The starting design was a 64-residue minibinder modelled against 3-hydroxybutyryl-CoA dehydrogenase from Bacillales, possibly a single domain of the enzyme.

Target sequence: MDFQNITIAGSGVLGSQIAYQTAFKGFHVYVYDISAEAIEQAKERISGLKARYRKDLGATEQEVDAAYNRISFSDDLGQAVASADLVIEAIPEVVSIKTDFYQKLGKLAPKKNGLCNELIDPTAKPVC

Starting binder sequence: MKTLKEVLEFVFEKLAEDPGIKTVTFWVPKPDDDRARFDVLDAFPDVRVYVSDGGMRIELRAAQ

Co-folded model of the target and the binder:
């Protein structure tokens, strides 16, 4: 099975780098963050990566533009994850922010994308 | 070529460089396809993998 649709939750420095690299490799990408302001900052951050990919990886202008065009942006988590084959969460280690994200994800994701087992401890029993 | 392994390798490399983020969590929907689970374990045998009715969650931690 080939993964096609990948959602990056969290658009800080790491999340934006993951998003653009993932799109550069040919995946369709959604970038999710909690506000329109964060999304605008993410667009600016990701646009700056085009120049680095041209210089450091020898990518053509067409390749870097195609990668950017594979990225959609949303501050609506349900929209961002509706078609996701994979969700990559790169949210800062702040308990309230992570908790809020996973509560929303559990309510909005399709039944197959539920968050019943959010425990990190591998010895913990699944909870649903 | 698009492979999940290439994405995971990039994430692992960048996670070690970012001081503000210590873990990255992957959530893999699990409709009927165990191949994603095996592909991840083959690429990163030392990662923690959690499996549930709703999907597979993979946690990468920064090296300590």
């Amino acid at each position: 099975m080939d993964f096609q649709n990948i959602t990056i939750a969290g658009s800080g420095v790491l999340g934006s780098q993951i998003a653009y690299q993932t799109a550069f490799k040919g995946f369709h990408v959604y970038v999710y963050d909690i506000s329109a302001e964060a999304i605008e900052q993410a667009k600016e951050r990701i646009s700056g990566l085009k120049a680095r990919y041209r210089k450091d990886l020898g990518a053509t202008e067409q390749e870097v533009d195609a990668a950017y065009n594979r990225i959609s942006f949303s501050d609506d988590l349900g929209q961002a994850v509706a078609s996701a084959d994979l969700v990559i969460e790169a949210i800062p280690e702040v308990v309230s922010i992570k908790t809020d994200f996973y509560q929303k994800l559990g309510k909005l994701a399709p039944k197959k994308n539920g968050l019943c087992n959010e425990l990190i401890d591998p010895t913990a029993k699944p909870v649903c | 070529m698009k492979t999940l392994k290439e994405v995971l390798e990039f994430v692992f490399e960048k996670l070690a460089e970012d001081p503000g983020i210590k873990t990255v969590t992957f959530w893999v929907p699990k409709p009927d396809d165990d191949r994603a689970r095996f592909d991840v374990l083959d690429a990163f045998p030392d990662v923690r993998v959690y499996v549930s009715d709703g999907g597979m969650r993979i946690e990468l931690r920064a090296a300590q």

The binder's first strand paired with a target strand, with backbone hydrogen bonds from binder Thr25 to Glu89 and from binder Trp27 to Val87. Between them, binder Phe26 rested against target Leu86 and Ile88. The binder's first helix laid Leu4, Val7, Phe10 and Val11 across a surface that included target Phe3, Ile18, Gln21 and Phe27. All structures and outcomes described here were computed, and nothing was measured experimentally.

Trial 1 introduced V51R and S52R, and the variant was predicted to bind more tightly than the start. These second-strand positions had lacked steady contacts, and the arginines only brushed the target near Asn117. The pose shifted, however, bringing binder Val7 against target Thr22 and adding a hydrogen bond from the backbone of binder Lys22 to target Glu93. The benefit may therefore have been indirect. Both mutations were kept.

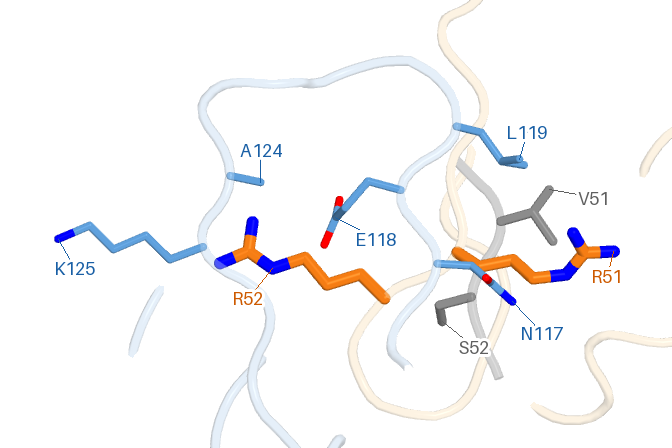
V51R and S52R near target Asn117 and Glu118, with the old binder laid onto the new pose, old side chains gray, new ones orange and target residues blue. Here and below, any dashes link polar atoms that lie close in one sampled model; the text goes by what most predictions agree on, which may be fewer bonds.

Trial 2 combined K14L with D33L and came out behind the best design so far in the prediction. Binder Leu14 reached target Ile18, whereas Leu33 lost the aspartate's faint contact with target Phe3. As the pose moved, the first helix gave up contacts with target Gln17 and Thr22 through Phe10 and Val7, respectively, which may have outweighed its gains.

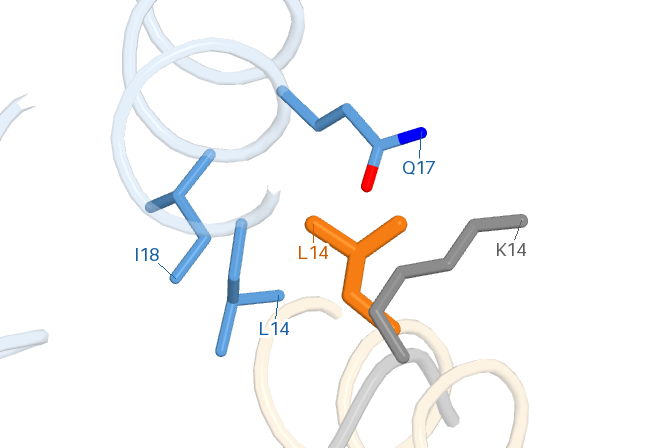
K14L beside target Leu14, Gln17 and Ile18.

In trial 3, the predicted effect of W27I and G55R was positive. Binder Ile27 preserved the backbone pairing with target Val87 and added Phe101 and Tyr102 to its neighbours, suggesting that a compact, branched side chain suited this hydrophobic patch. Where glycine had offered nothing, binder Arg55 lay along target Leu105 and Ala109 and hydrogen-bonded to the Leu105 backbone. Either mutation could have been responsible, and both were carried forward.

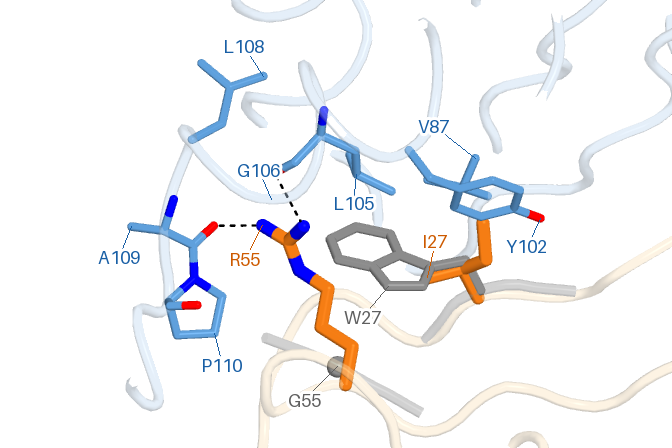
W27I and G55R with target Val87, Tyr102, Leu105 and Ala109.

With F26E and Y50I, trial 4 was expected to be a much weaker binder. The complex could not be placed with confidence, so the new contacts were unknown. Binder Tyr50 had made no steady contact, but Phe26 had covered target Leu86 and Ile88. Putting a charge against those hydrocarbon side chains was the likelier cause.

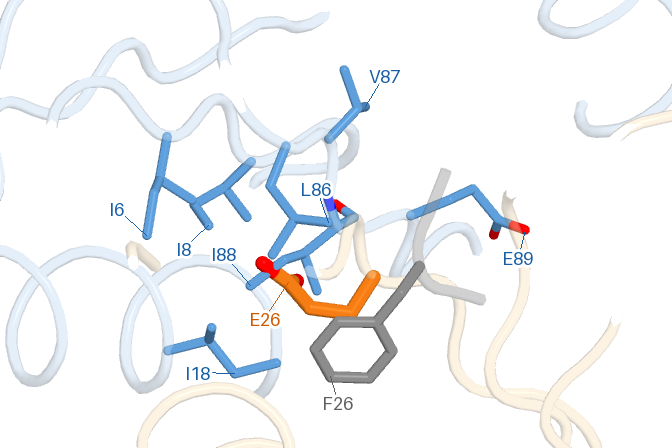
F26E laid onto the earlier design's pose, near target Leu86 and Ile88.

Trial 5, D18E with L41A, left predicted binding essentially unchanged. The longer Glu18 in the binder's loop settled against target Leu14, which aspartate had only grazed, and binder Ala41 came marginally within reach of target Pro122. Neither mutation was adopted.

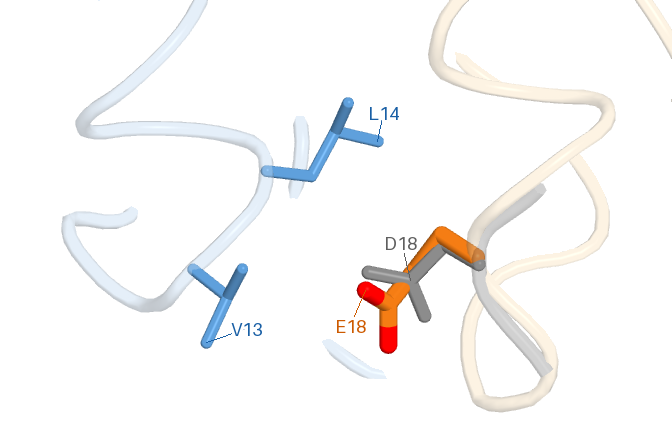
D18E beside target Val13 and Leu14.

The I21E and R52V variant of trial 6 was inferior by the score. Binder Ile21 had nestled against target Leu14 and Pro92, whereas glutamate merely skirted the like-charged Glu93, and the neighbouring hydrogen bond from binder Lys22 disappeared. Binder Val52 lost only a faint contact, so the damage more plausibly arose at position 21.

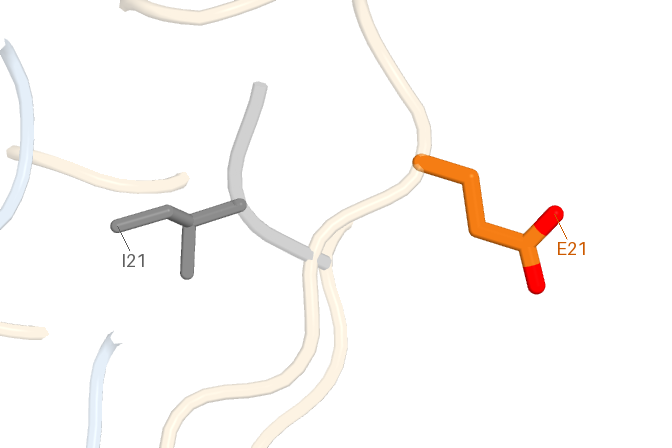
I21E, with the old binder laid onto the new pose and no target residue close enough to draw.

Trial 7 paired K14R with P45K and was predicted to bind more weakly. Binder Arg14 made fuller contact with target Leu14, and position 45 remained off the interface. Elsewhere, binder Pro29 slipped away from target Ala84 and Leu86, a loss that the local contacts did not explain.

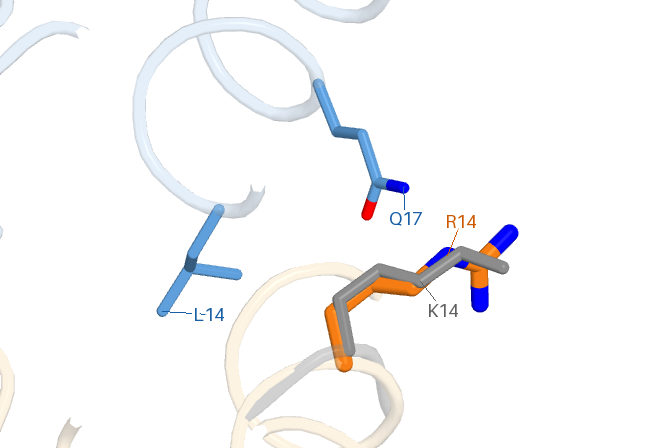
K14R next to target Leu14 and Gln17.

Trial 8 brought together K14V, D18L and P29M, and the predicted effect was large and positive. In a shifted pose, binder Val14 met target Gln17, Ile18 and Gln21, while binder Leu18 covered target Leu14 and Gln17. Two marginal charged residues had thus become hydrophobic contacts. Binder Met29 reached target Val87 and formed a backbone hydrogen bond with Asp85, probably because methionine supplies the amide hydrogen that proline lacks. Binder Phe10 left target Gln17 and Ile18, and binder Ile21 left Leu14. The individual contributions could not be separated, and all three mutations were retained.

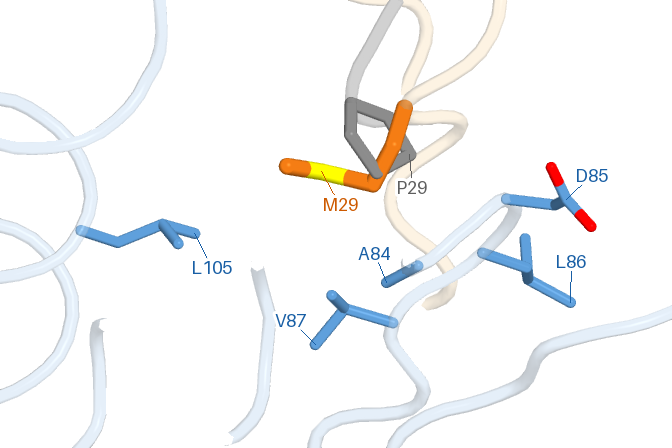
P29M alongside target Ala84, Asp85, Leu86 and Val87.

M56F and R57N came out ahead in the prediction in trial 9. Binder position 56 had no steady target contact before or after, and Asn57 touched target Tyr102 less than arginine had. Meanwhile, binder Arg52 moved against Tyr102 and binder Asp53 against target Gly106, so the shorter side chain may have made room for its neighbours. This variant became the best design so far.

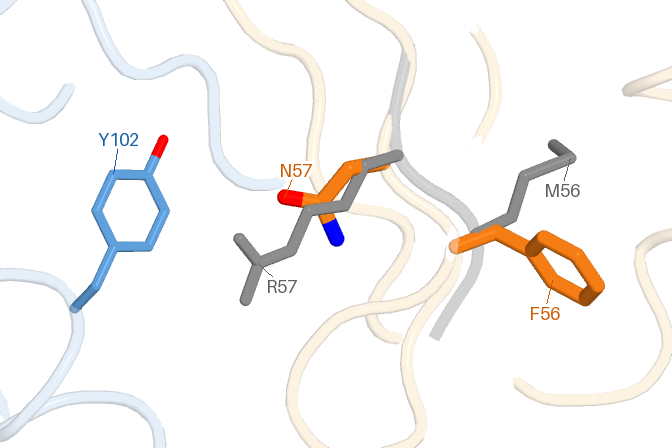
R57N and M56F with target Tyr102.

Trial 10, carrying V7L and F10I, was expected to be a weaker binder. Binder Leu7 added target Phe3 and Leu86 to the valine's partners, Ile6 and Phe27. Binder Ile10 kept the same neighbours as phenylalanine, though with less surface to offer them. Binder Lys2 lost its hydrogen bond to the backbone of target Gly26, hinting that the helix sat less well.

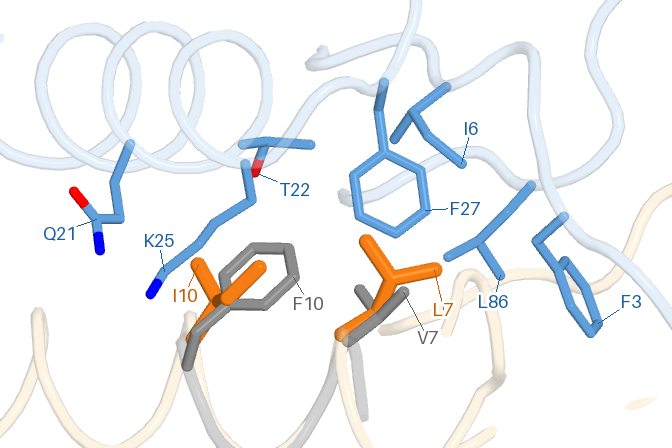
F10I and V7L among target Phe3, Ile6, Gln21, Thr22, Lys25 and Phe27.

In trial 11, V7L was combined with F38R, and the predicted effect was negative. Binder Leu7 again reached target Phe3, while position 38 in the second helix stayed clear of the target. The contacts offered no clear explanation.

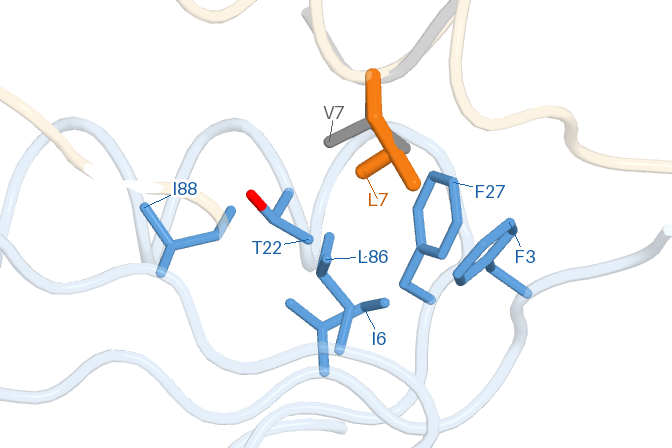
V7L facing target Phe3, Ile6 and Phe27.

Trial 12 tested T23K with F26L and fell behind in the prediction. Binder Lys23 replaced the threonine's light contacts with a salt bridge to target Glu93, but also approached the positively charged Lys98. Binder Leu26 still met target Leu86 and Ile88. Charge repulsion or less complete filling by the smaller leucine could have accounted for the result.

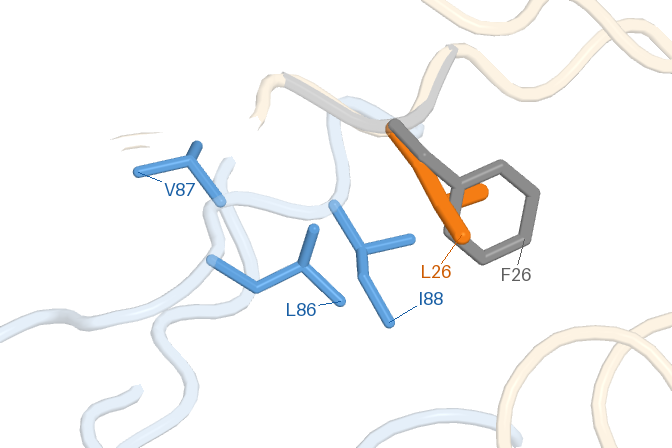
F26L against target Leu86, Val87 and Ile88.

The V14N and R51H variant of trial 13 was predicted to bind far more weakly. Binder Asn14 traded the valine's packing against target Gln17 and Gln21 for a hydrogen bond to Gln21, and position 51 was out of contact in both designs. Binder Lys30 also lost its backbone pairing with target Asp85. A polar group at position 14 appeared to be a poor substitute for close nonpolar contact.

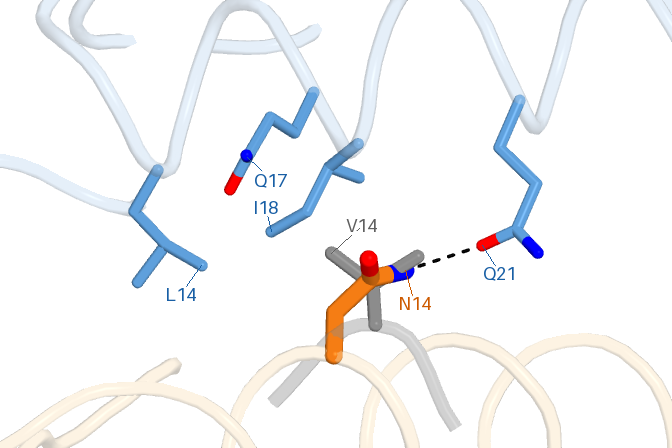
V14N near target Gln17, Ile18 and Gln21.

Trial 14 joined V11A to F38R and was markedly inferior by the score. Binder Ala11 scarcely reached target Ile18, which valine had pressed against, and Arg38 made no steady contact. Binder Val7 lost target Ile6, and binder Phe10 lost Gln21 and Thr22. Shrinking position 11 may have unseated the helix, although F38R could also have contributed.

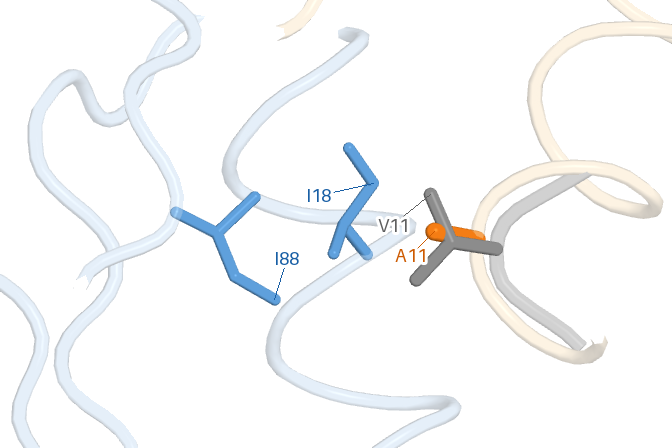
V11A opposite target Ile18 and Ile88.

For V7L with I21Y in trial 15, the predicted effect was strongly negative. Binder Tyr21 gained target Leu14, where isoleucine no longer had a steady contact, while binder Leu7 exchanged target Ile6 for Phe3. All three variants containing Leu7 had fallen behind, consistent with a site better fitted by valine, but the mutation was never tested alone.

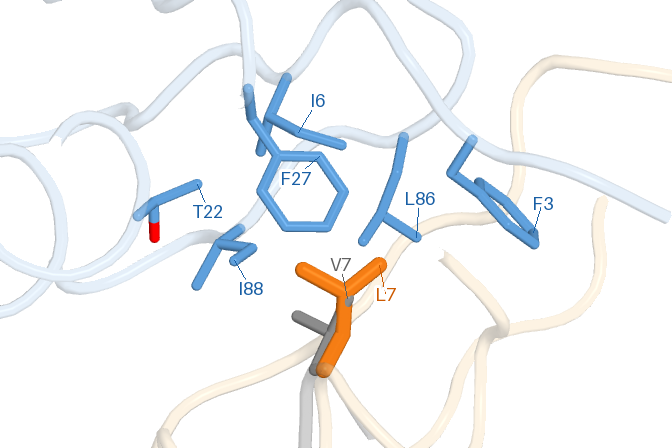
V7L with target Phe3, Ile6 and Phe27.

Trial 16 introduced M29F and R55L and finished about level in the prediction. Binder Phe29 kept the backbone bond to target Asp85 and extended to Val81, Leu105 and Pro110, while losing Leu86. Binder Leu55 added Pro110 to the existing Ala109 contact. The wider hydrophobic coverage brought no evident benefit, and the pair was not kept.

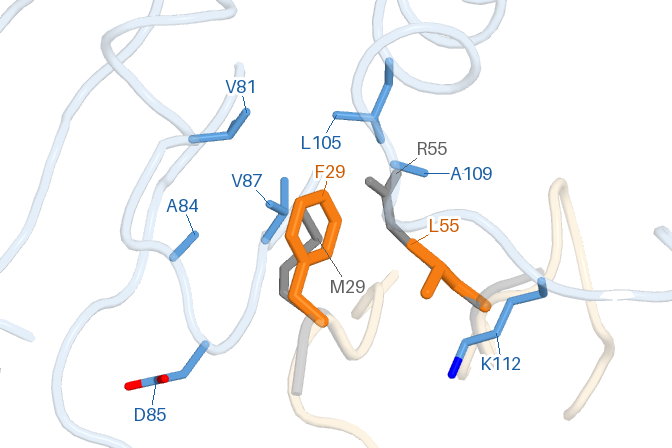
M29F and R55L near target Val81, Asp85, Val87, Leu105 and Ala109.

The best design overall was that of trial 9, carrying K14V, D18L, W27I, P29M, V51R, S52R, G55R, M56F and R57N. It had a confidently modelled interface and was expected to be a much stronger binder than the start.

Final binder sequence: MKTLKEVLEFVFEVLAELPGIKTVTFIVMKPDDDRARFDVLDAFPDVRVYRRDGRFNIELRAAQ

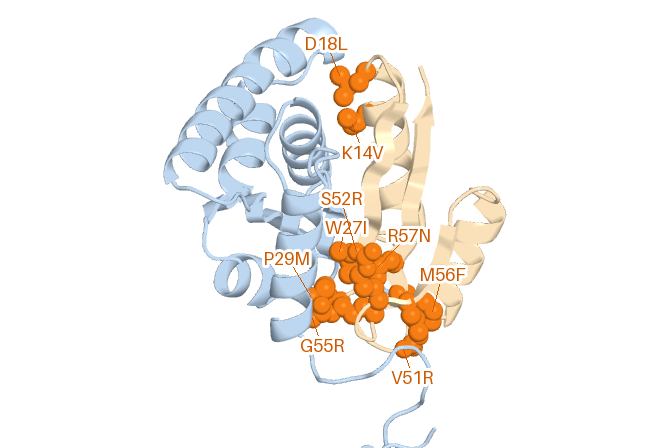
The final complex, with the target pale blue, the binder pale orange and side chains that differ from the start shown as orange spheres.

Overall, the predictions favored a binder that paired its backbone with target Asp85, Val87 and Glu89 and covered the adjoining hydrophobic surfaces. Along that strand, the preferred residues were an aromatic Phe26 over target Leu86 and Ile88, a branched Ile27 toward Tyr102 and Leu105, and a hydrophobic, non-proline residue at position 29. On the helix side, binder Leu4, Val7, Phe10, Val11, Val14 and Leu18 formed a nonpolar face running from target Phe3 and Phe27 to Leu14. Binder Lys2 and Lys30 added backbone bonds, and Arg52 and Arg55 lined the edge at target Tyr102 and Ala109.

With the caveat that mutations were always tested in groups, the predictions argued against charge or a smaller side chain at binder position 26, enlarging Val7, shrinking Phe10 or Val11, a polar residue at position 14, and glutamate or tyrosine at position 21. They favored side chains that fitted the surface over those that simply added contacts.